# Binder Design Against a Photobacterium Phasin Domain

## Target and binding site

The target is a phasin domain-containing protein from Photobacterium, and the sequence shown may be only one domain of it. Phasins are best known as proteins that coat the polyester storage granules of bacteria.

Target sequence: MKDKLVGIYTTYQLRGTLIQGCNRLENSISTDVRTAFDDYAIVAKDYILEGKRLLNEELSAVDVVEWETLLAKAGNHYKQKFNQLTLTELKQECQQLAREMTTINKQVIALKSQ

The binder is an 88-residue minibinder.

Starting design: SPEEEVEFFVELIVNAPSPQEFLEYMLQLFDFARDNLSPDDFESILDEVEEVFEERAGDGNEKYKRKLRYFRLFRSFFELFFSEKREQ

A model of the two together, with the target as the first chain:
């Protein structure tokens, strides 16, 4: 459970990079991605806050800084990947991303009912 | 082949000299896995890598214990994105 909550927080932290990576696509696809992450921020809010708290509890201040550096590297990886894709490839990636986030949102809602 | 590609990434991850290089190779494996592997196959690969890192973190080595912690945290992020495939 603790690891899952940190994964939920990590996904939240990367959202801006992933949304921006889809911005050169047509409005319908870029809007679907943005909407899915906006919904995520709402449905997962309490889990995001708890994931953040758990991460800061488990890691030393030095390790939190290193974690944030590693997370920034992950963001740069996806920024570079998305910028290098053709529009056809990027459309496929962003449609997949929107579907993945929709499924994640449903799973977060189901988890809240437990 | 997919099997050769996976073996290559696992070798790079296991032998990565820094957390930053380890993460880069993990991200490449994750990107490949999203397109080419079942959730069960990806989980088996992650279990193999984790076992190697657990061995290296053995004997109370705090540096490798910290790196294993980062692996487990990124693993939870990667696994969240395979949820769609598991429901099919």
């Amino acid at each position: 459970m603790k690891d899952k909550l940190v994964g939920i927080y990590t996904t939240y932290q990367l959202r801006g990079t992933l949304i921006q990576g889809c911005n050169r696509l047509e409005n319908s696809i870029s809007t679907d991605v943005r909407t899915a992450f906006d919904d995520y921020a709402i449905v997962a809010k309490d889990y995001i806050l708890e994931g953040k708290r758990l991460l800061n509890e488990e890691l030393s201040a030095v390790d939190v800084v290193e974690w944030e550096t590693l997370l920034a590297k992950a963001g740069n990886h996806y920024k570079q990947k998305f910028n290098q894709l053709t529009l056809t490839e990027l459309k496929q990636e962003c449609q997949q991303l929107a579907r993945e986030m929709t499924t994640i949102n449903k799973q977060v809602i189901a988890l809240k009912s437990q | 082949s997919p099997e050769e590609e996976v073996e290559f990434f696992v070798e790079l991850i296991v032998n990565a000299p820094s957390p930053q290089e380890f993460l880069e190779y993990m991200l490449q494996l994750f990107d490949f896995a999203r397109d080419n592997l079942s959730p069960d196959d990806f989980e088996s690969i992650l279990d193999e890598v984790e076992e190697v890192f657990e061995e290296r973190a053995g004997d109370g080595n705090e540096k490798y214990k910290r790196k294993l912690r980062y692996f487990r945290l990124f693993r939870s992020f990667f696994e969240l994105f395979f949820s769609e495939k598991r429901e099919q």

The site lies almost entirely on target helices. Its greasy part includes I8, L14, L55, W67, L70, A74, L97, M101 and I104, with L59 in a loop. Around these sit acidic residues (D63, E66, E93, E100), basic ones (K73, K81, R99) and the aromatic Y78.

The starting binder covers this surface with helices 2 and 4. On helix 2, L23, L27 and F30 pack against the target, while D31 and R34 make charged contacts. On helix 4, Y70, L73, F74, F77, L80 and F81 form a greasy stripe, with R66 and R69 near one end and E84 near the other.

The structures are computed models, and whether each change helps, hurts or leaves binding alone is likewise a calculation, not a laboratory measurement. Each design changes the parent sequence, meaning the best one so far.

## Y70K/S76K

Both changes fall on helix 4. In the parent sequence, Y70 hydrogen-bonds to target E66 and packs on E66, W67 and L70. S76 packs on target D3 and hydrogen-bonds to the backbone of D3 and G7.

Computed binding goes down sharply, and the parent sequence stays. K70 forms a salt bridge with E66 but no longer packs on W67 or L70, and K76 keeps only its packing on D3. The likely reason is that a charged, flexible chain cannot replace an aromatic ring on a greasy patch, though the share of each change is unknown.

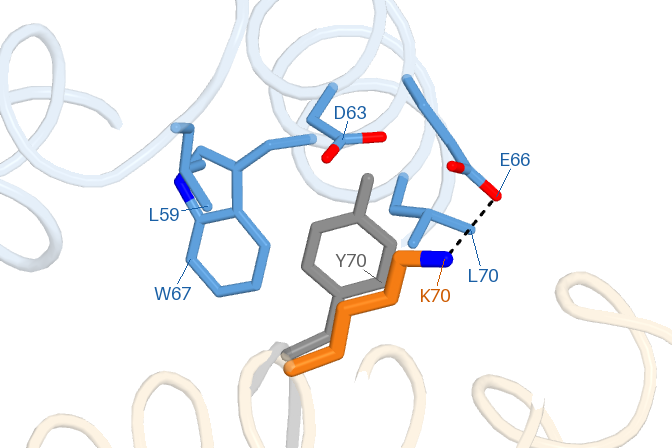
Close-up of Y70K, with the old side chain gray, the new one orange and target residues L59, D63, E66, W67 and L70 blue. Dashes in these pictures mark polar contacts in a single prediction; only those that persist from model to model count as bonds in the text.

## Q20D/S76W

Q20, near the start of helix 2, packs on target K73. S76 is again the small helix 4 residue beside D3 and G7.

This design ranks lower than the parent sequence, which is kept. D20 gains a salt bridge with K73, a sensible pairing of charges. W76 packs on K4 and G7 and still hydrogen-bonds to the backbone of G7, but it leaves D3. Tryptophan's bulk at a site that held serine may be the cost, although the paired changes do not prove it.

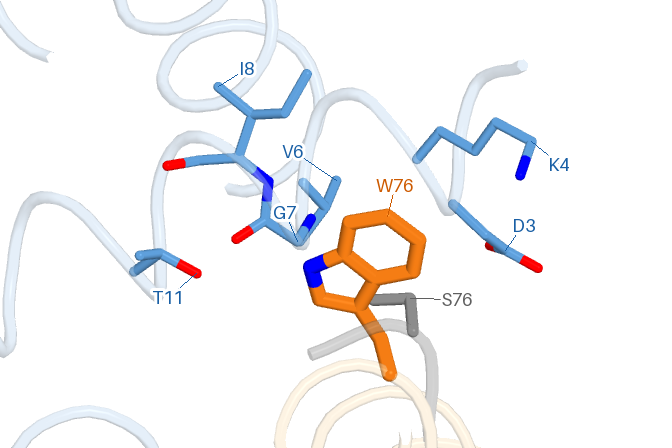
Close-up of S76W, with target residues D3, K4, V6, G7, I8 and T11.

## F30Y/R66A

F30 on helix 2 packs on target Y78. R66 on helix 4 forms salt bridges with target D63 and E66.

The modelled interaction gets much weaker, so neither change is carried forward. Y30 still packs on Y78, whereas A66 has no lasting contact with the target. Losing a positive charge that faced two acids is the plainer explanation, but a contribution from the added hydroxyl at position 30 cannot be excluded.

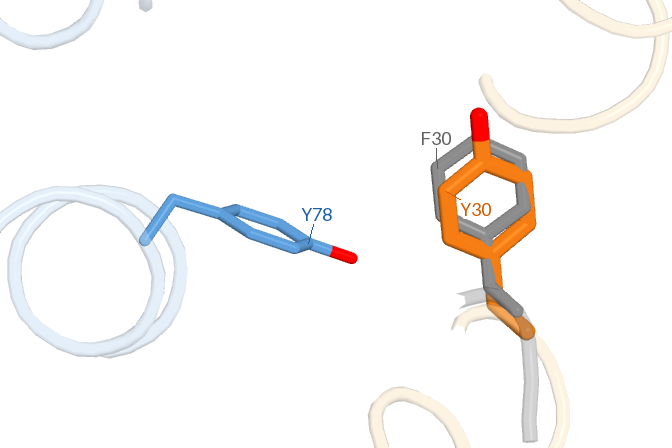
Close-up of F30Y, with target residue Y78.

## Y70F/E84D

Y70 returns to the test, now losing only its hydroxyl. E84, late in helix 4, forms a salt bridge with target R99, packs on T103 and lies near the like-charged E100.

Predicted binding is about level with that of the parent sequence, which remains in place. F70 gives up the hydrogen bond to E66 but packs on D63, E66, W67 and L70. D84 trades the salt bridge for a hydrogen bond to T103. The result suggests that the ring at position 70 matters more than its hydroxyl, provided the two changes do not mask each other.

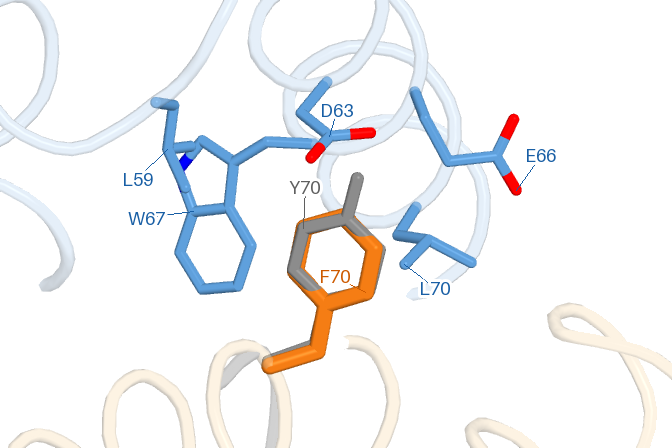
Close-up of Y70F, with target residues L59, D63, E66, W67 and L70.

## F74M/S83L

F74 on helix 4 packs on target W67, L70 and L71. Further along, S83 hydrogen-bonds to target Q107.

The pair is predicted to improve binding and becomes the new parent sequence. M74 packs on W67 alone, and L83 replaces the hydrogen bond with packing on Q107. Elsewhere, L80 gains packing on target G7 and P19 on E66. The contacts do not clearly explain the gain, and neither change was tested by itself.

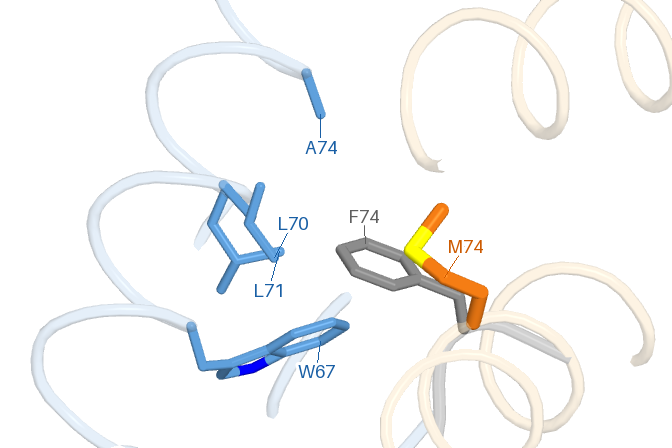
Close-up of F74M, with target residues W67, L70, L71 and A74.

## S44D/F81M

S44, on helix 3, has no lasting contact with the target. F81 on helix 4 packs on target T11, L97, E100, M101 and I104.

Computed binding falls a long way, leaving the parent sequence unchanged. D44 also stays clear of the target, while M81 makes only slight contact with L97 and E100. The loss probably reflects a slim, flexible chain filling less of the space than the phenylalanine ring did.

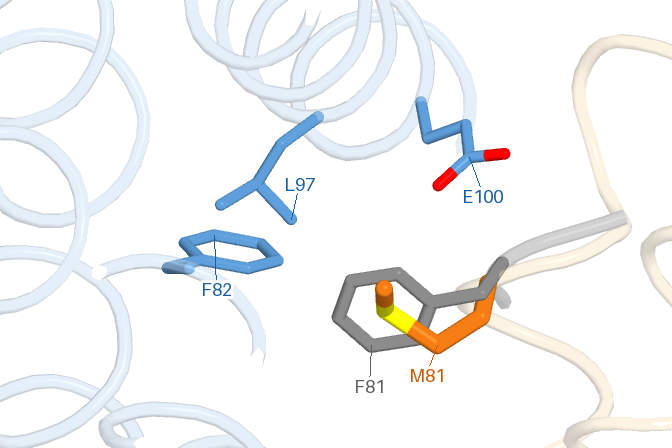
Close-up of F81M, with the old binder laid onto the new pose and target residues F82, L97 and E100.

## F30H/F77H

Two phenylalanines become histidine. F30 packs on target Y78, and F77 on helix 4 packs on T10, T11 and L14.

This design ranks far lower, and the parent sequence is retained. H30 only grazes Y78. H77 keeps all its packing and adds hydrogen bonds to T11 and Y78, yet these do not rescue the design. Histidine is more polar than phenylalanine, which may suit neither greasy contact, but the pair leaves the blame shared.

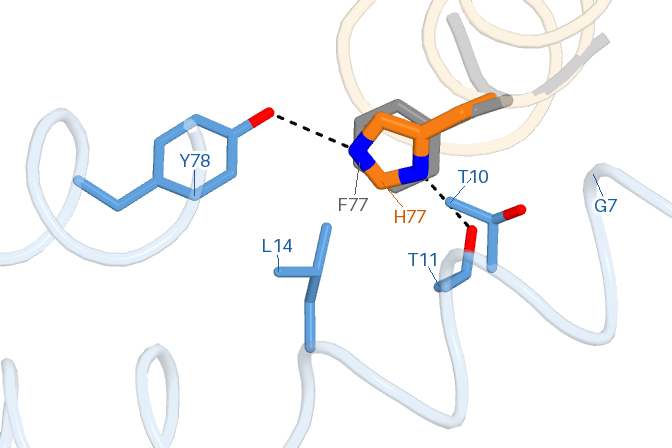
Close-up of F77H, with target residues G7, T10, T11, L14 and Y78.

## P19T/Q20E

Both changes sit near the start of helix 2. P19 packs on target E66 and L70, and Q20 packs on K73.

The predictions show no meaningful difference, so the parent sequence carries on. T19 keeps L70 but leaves E66, and E20 still packs on K73. With the contacts so little altered, a flat result is unsurprising.

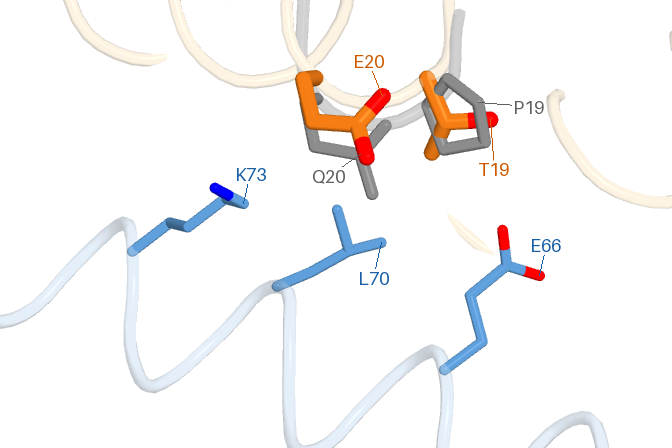
Close-up of P19T and Q20E, with target residues E66, L70 and K73.

## F77H/F81M

Here two neighbors in the greasy stripe change together: F77, on T10, T11 and L14, and F81, on T11, L97, E100, M101 and I104.

The pair is predicted to impair binding, and it is not adopted. H77 again holds its packing and hydrogen-bonds to T11 and Y78, while M81 is left with E100 alone. Less aromatic, less greasy surface is the probable reason, but the pair cannot divide the loss between the two positions.

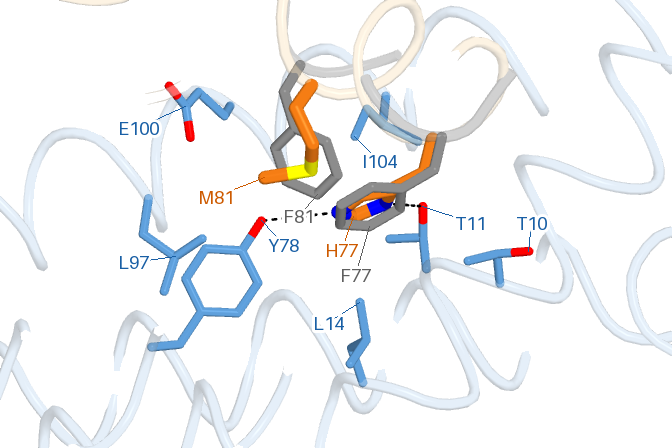
Close-up of F77H and F81M, with target residues T10, T11, L14, Y78, L97, E100 and I104.

## L83I/E84P

L83, present since the F74M/S83L design, packs on target Q107. E84 packs on R99, E100 and T103 and forms a salt bridge with R99.

The modelled interaction becomes far weaker, and the parent sequence stands. Neither I83 nor P84 keeps a lasting contact with the target. Proline lacks the backbone hydrogen that helices use for their internal bonds, so it may disturb helix 4 here, though L83I could also contribute.

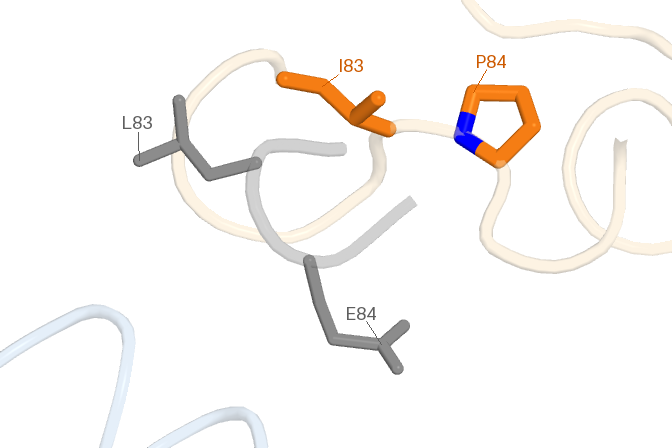
Close-up of L83I and E84P, with the old binder laid onto the new pose and no target residue close enough to be drawn.

## E24V/F77Y

E24 on helix 2 has no lasting contact with the target. F77, packed on T10, T11 and L14, now gains a hydroxyl while keeping its aromatic ring.

Computed binding barely moves, and the parent sequence is kept. V24 packs on K73. Y77 retains its old packing, adds Y78 and hydrogen-bonds to it, while L27 and F30 lose their packing on that same residue. Keeping a large aromatic ring may be why this version holds level where the histidine designs fell.

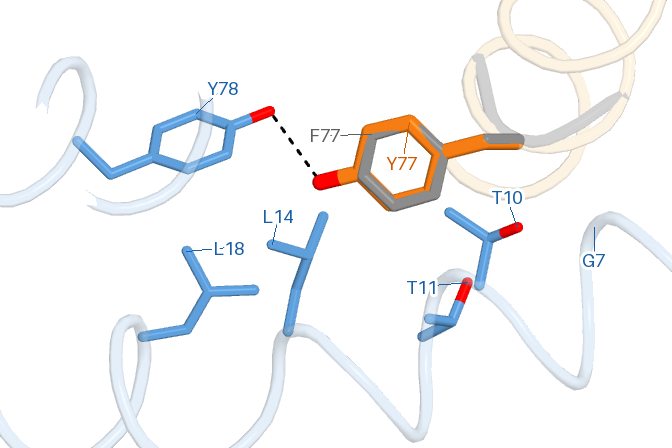
Close-up of F77Y, with target residues G7, T10, T11, L14, L18 and Y78.

## D31T/R69I

Both changes remove a charge. D31 on helix 2 hydrogen-bonds to target H77 and Y78 and forms a salt bridge with K81. R69 on helix 4 packs on L59 and forms a salt bridge with D63.

Predicted binding drops heavily, so the parent sequence remains. The model of this complex is too uncertain for its new contacts to be read. Losing charge on both helices is a reasonable suspect, with no way to say which loss matters more.

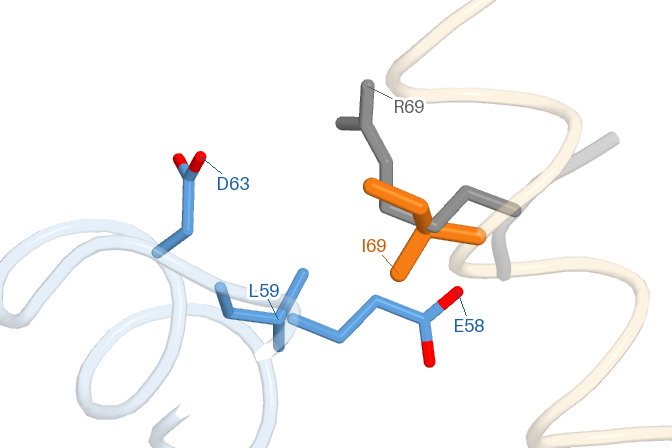
Close-up of R69I, with target residues E58, L59 and D63.

## Q20E/F81M

Q20 packs on target K73, and F81 fills its place among T11, L97, E100, M101 and I104.

The design ranks far below the parent sequence, which is unchanged. E20 packs on K73 and forms a salt bridge with it, but M81 merely brushes L97 and E100. Since Q20E was neutral alongside P19T, the smaller contact at position 81 is the likelier cause.

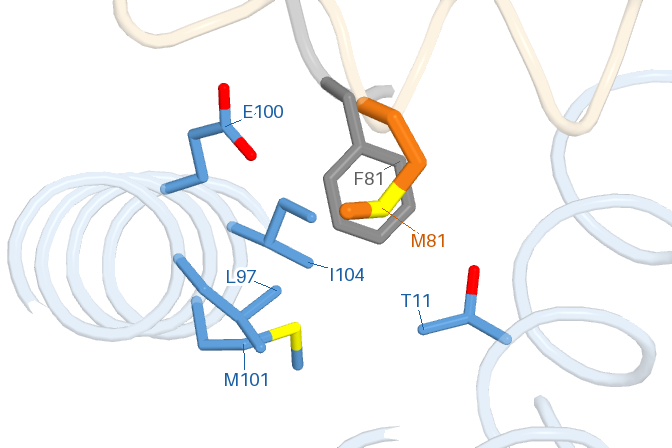
Close-up of F81M, with target residues T11, L97, E100, M101 and I104.

## Q20N/E24P

Q20 still packs on target K73, and E24 still has no lasting contact. The changes shorten the first side chain and put proline at the second position.

This pair ranks higher and becomes the parent sequence. N20 hydrogen-bonds to K73 through both its backbone and its side chain, and P24 stays clear of the target. Stronger polar contact with the lysine may help, but the contacts do not reveal what P24 contributes.

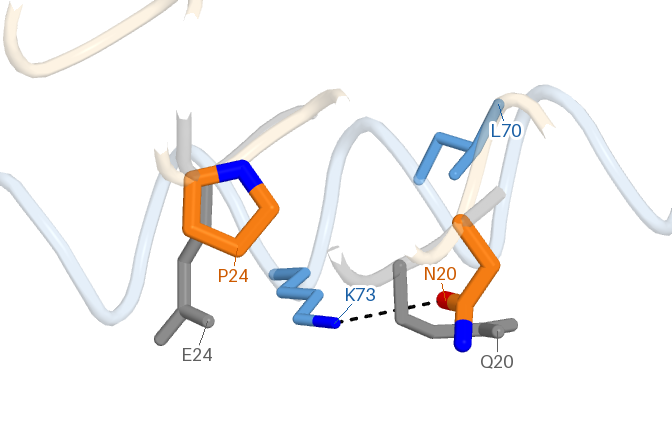
Close-up of Q20N and E24P, with target residues L70 and K73.

## P19T/F77H

In the new parent sequence, P19 only skims target L70, while F77 still packs on T10, T11 and L14.

Computed binding goes down, and both changes are dropped. T19 packs on L70. H77 keeps its packing and gains hydrogen bonds to T11 and Y78, while N20 loses its side-chain bond to K73 and D31 its bond to Y78. As P19T was neutral with Q20E, the more polar ring at 77 is the likelier problem.

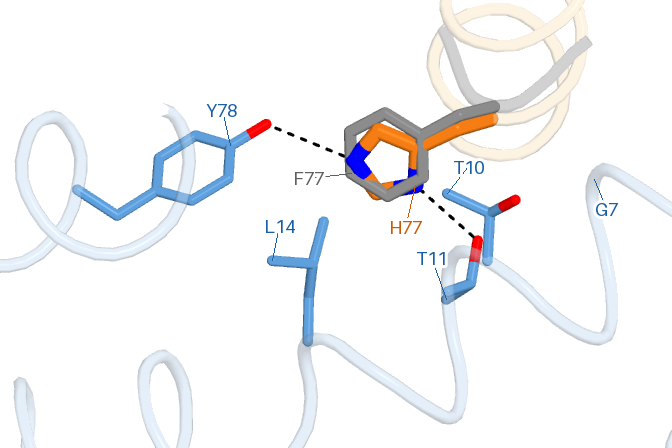
Close-up of F77H, with target residues G7, T10, T11, L14 and Y78.

## P24E/E84P

P24E restores the original residue at a position without target contact. E84 packs on R99 and T103 and forms a salt bridge with R99.

The design is predicted to bind much less well, so the parent sequence holds. E24 remains without contact, and P84 has none either. A helix-disturbing proline at 84 again fits the loss, although undoing E24P may add to it.

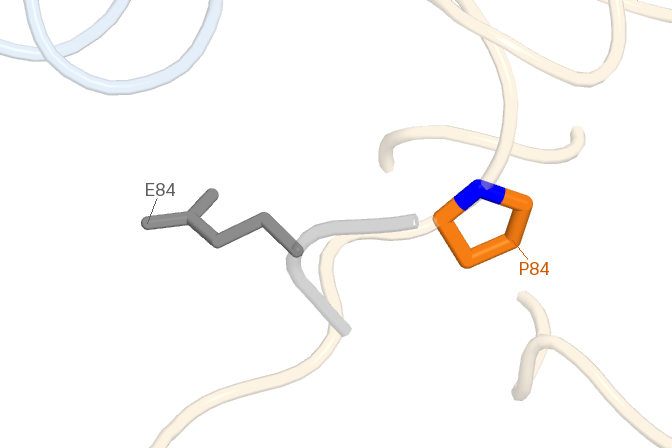
Close-up of E84P, with the old binder laid onto the new pose and no target residue close enough to be drawn.

## Final design

The best design overall carries Q20N/E24P and F74M/S83L, and its computed binding ranks far above that of the starting design.

Final sequence: SPEEEVEFFVELIVNAPSPNEFLPYMLQLFDFARDNLSPDDFESILDEVEEVFEERAGDGNEKYKRKLRYFRLMRSFFELFFLEKREQ

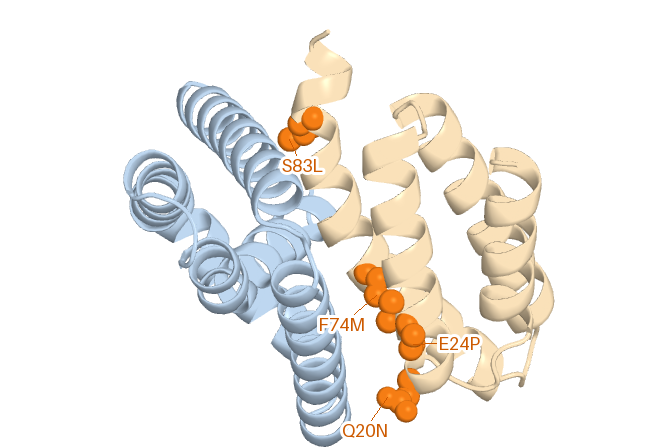
The whole final complex, with the target pale blue, the binder pale orange and the side chains that differ from the start shown as orange spheres.

## What this target favors in a binder

The predictions favor a greasy stripe on helix 4. Position 70 wants an aromatic ring over W67 and L70: phenylalanine held level, while lysine appeared in a much weaker pair. Position 77 accepts phenylalanine or tyrosine, but histidine accompanied a loss each time, despite its extra hydrogen bonds. Position 81 favors phenylalanine, since every pair with methionine there ranked lower. Methionine at 74 and leucine at 83 are favored together, their separate effects unknown.

Charge belongs around that stripe. R66 and R69 face target acids, and D31 faces K81. Pairs that removed these charges lost heavily, so keeping them is prudent, though no single loss was isolated. Near K73, asparagine at 20 is favored together with proline at 24. F30 packs on Y78, and its replacements appeared only in losing pairs, so their own effect remains open.

Position 76 seems to suit a small serine that can reach the backbone of D3 and G7; lysine and tryptophan both came with losses. At 84, an acid is the safer choice, and aspartate was tolerated. The clearest thing to avoid is proline there, late in helix 4, even though proline at 24, near the start of helix 2, belongs to the best design.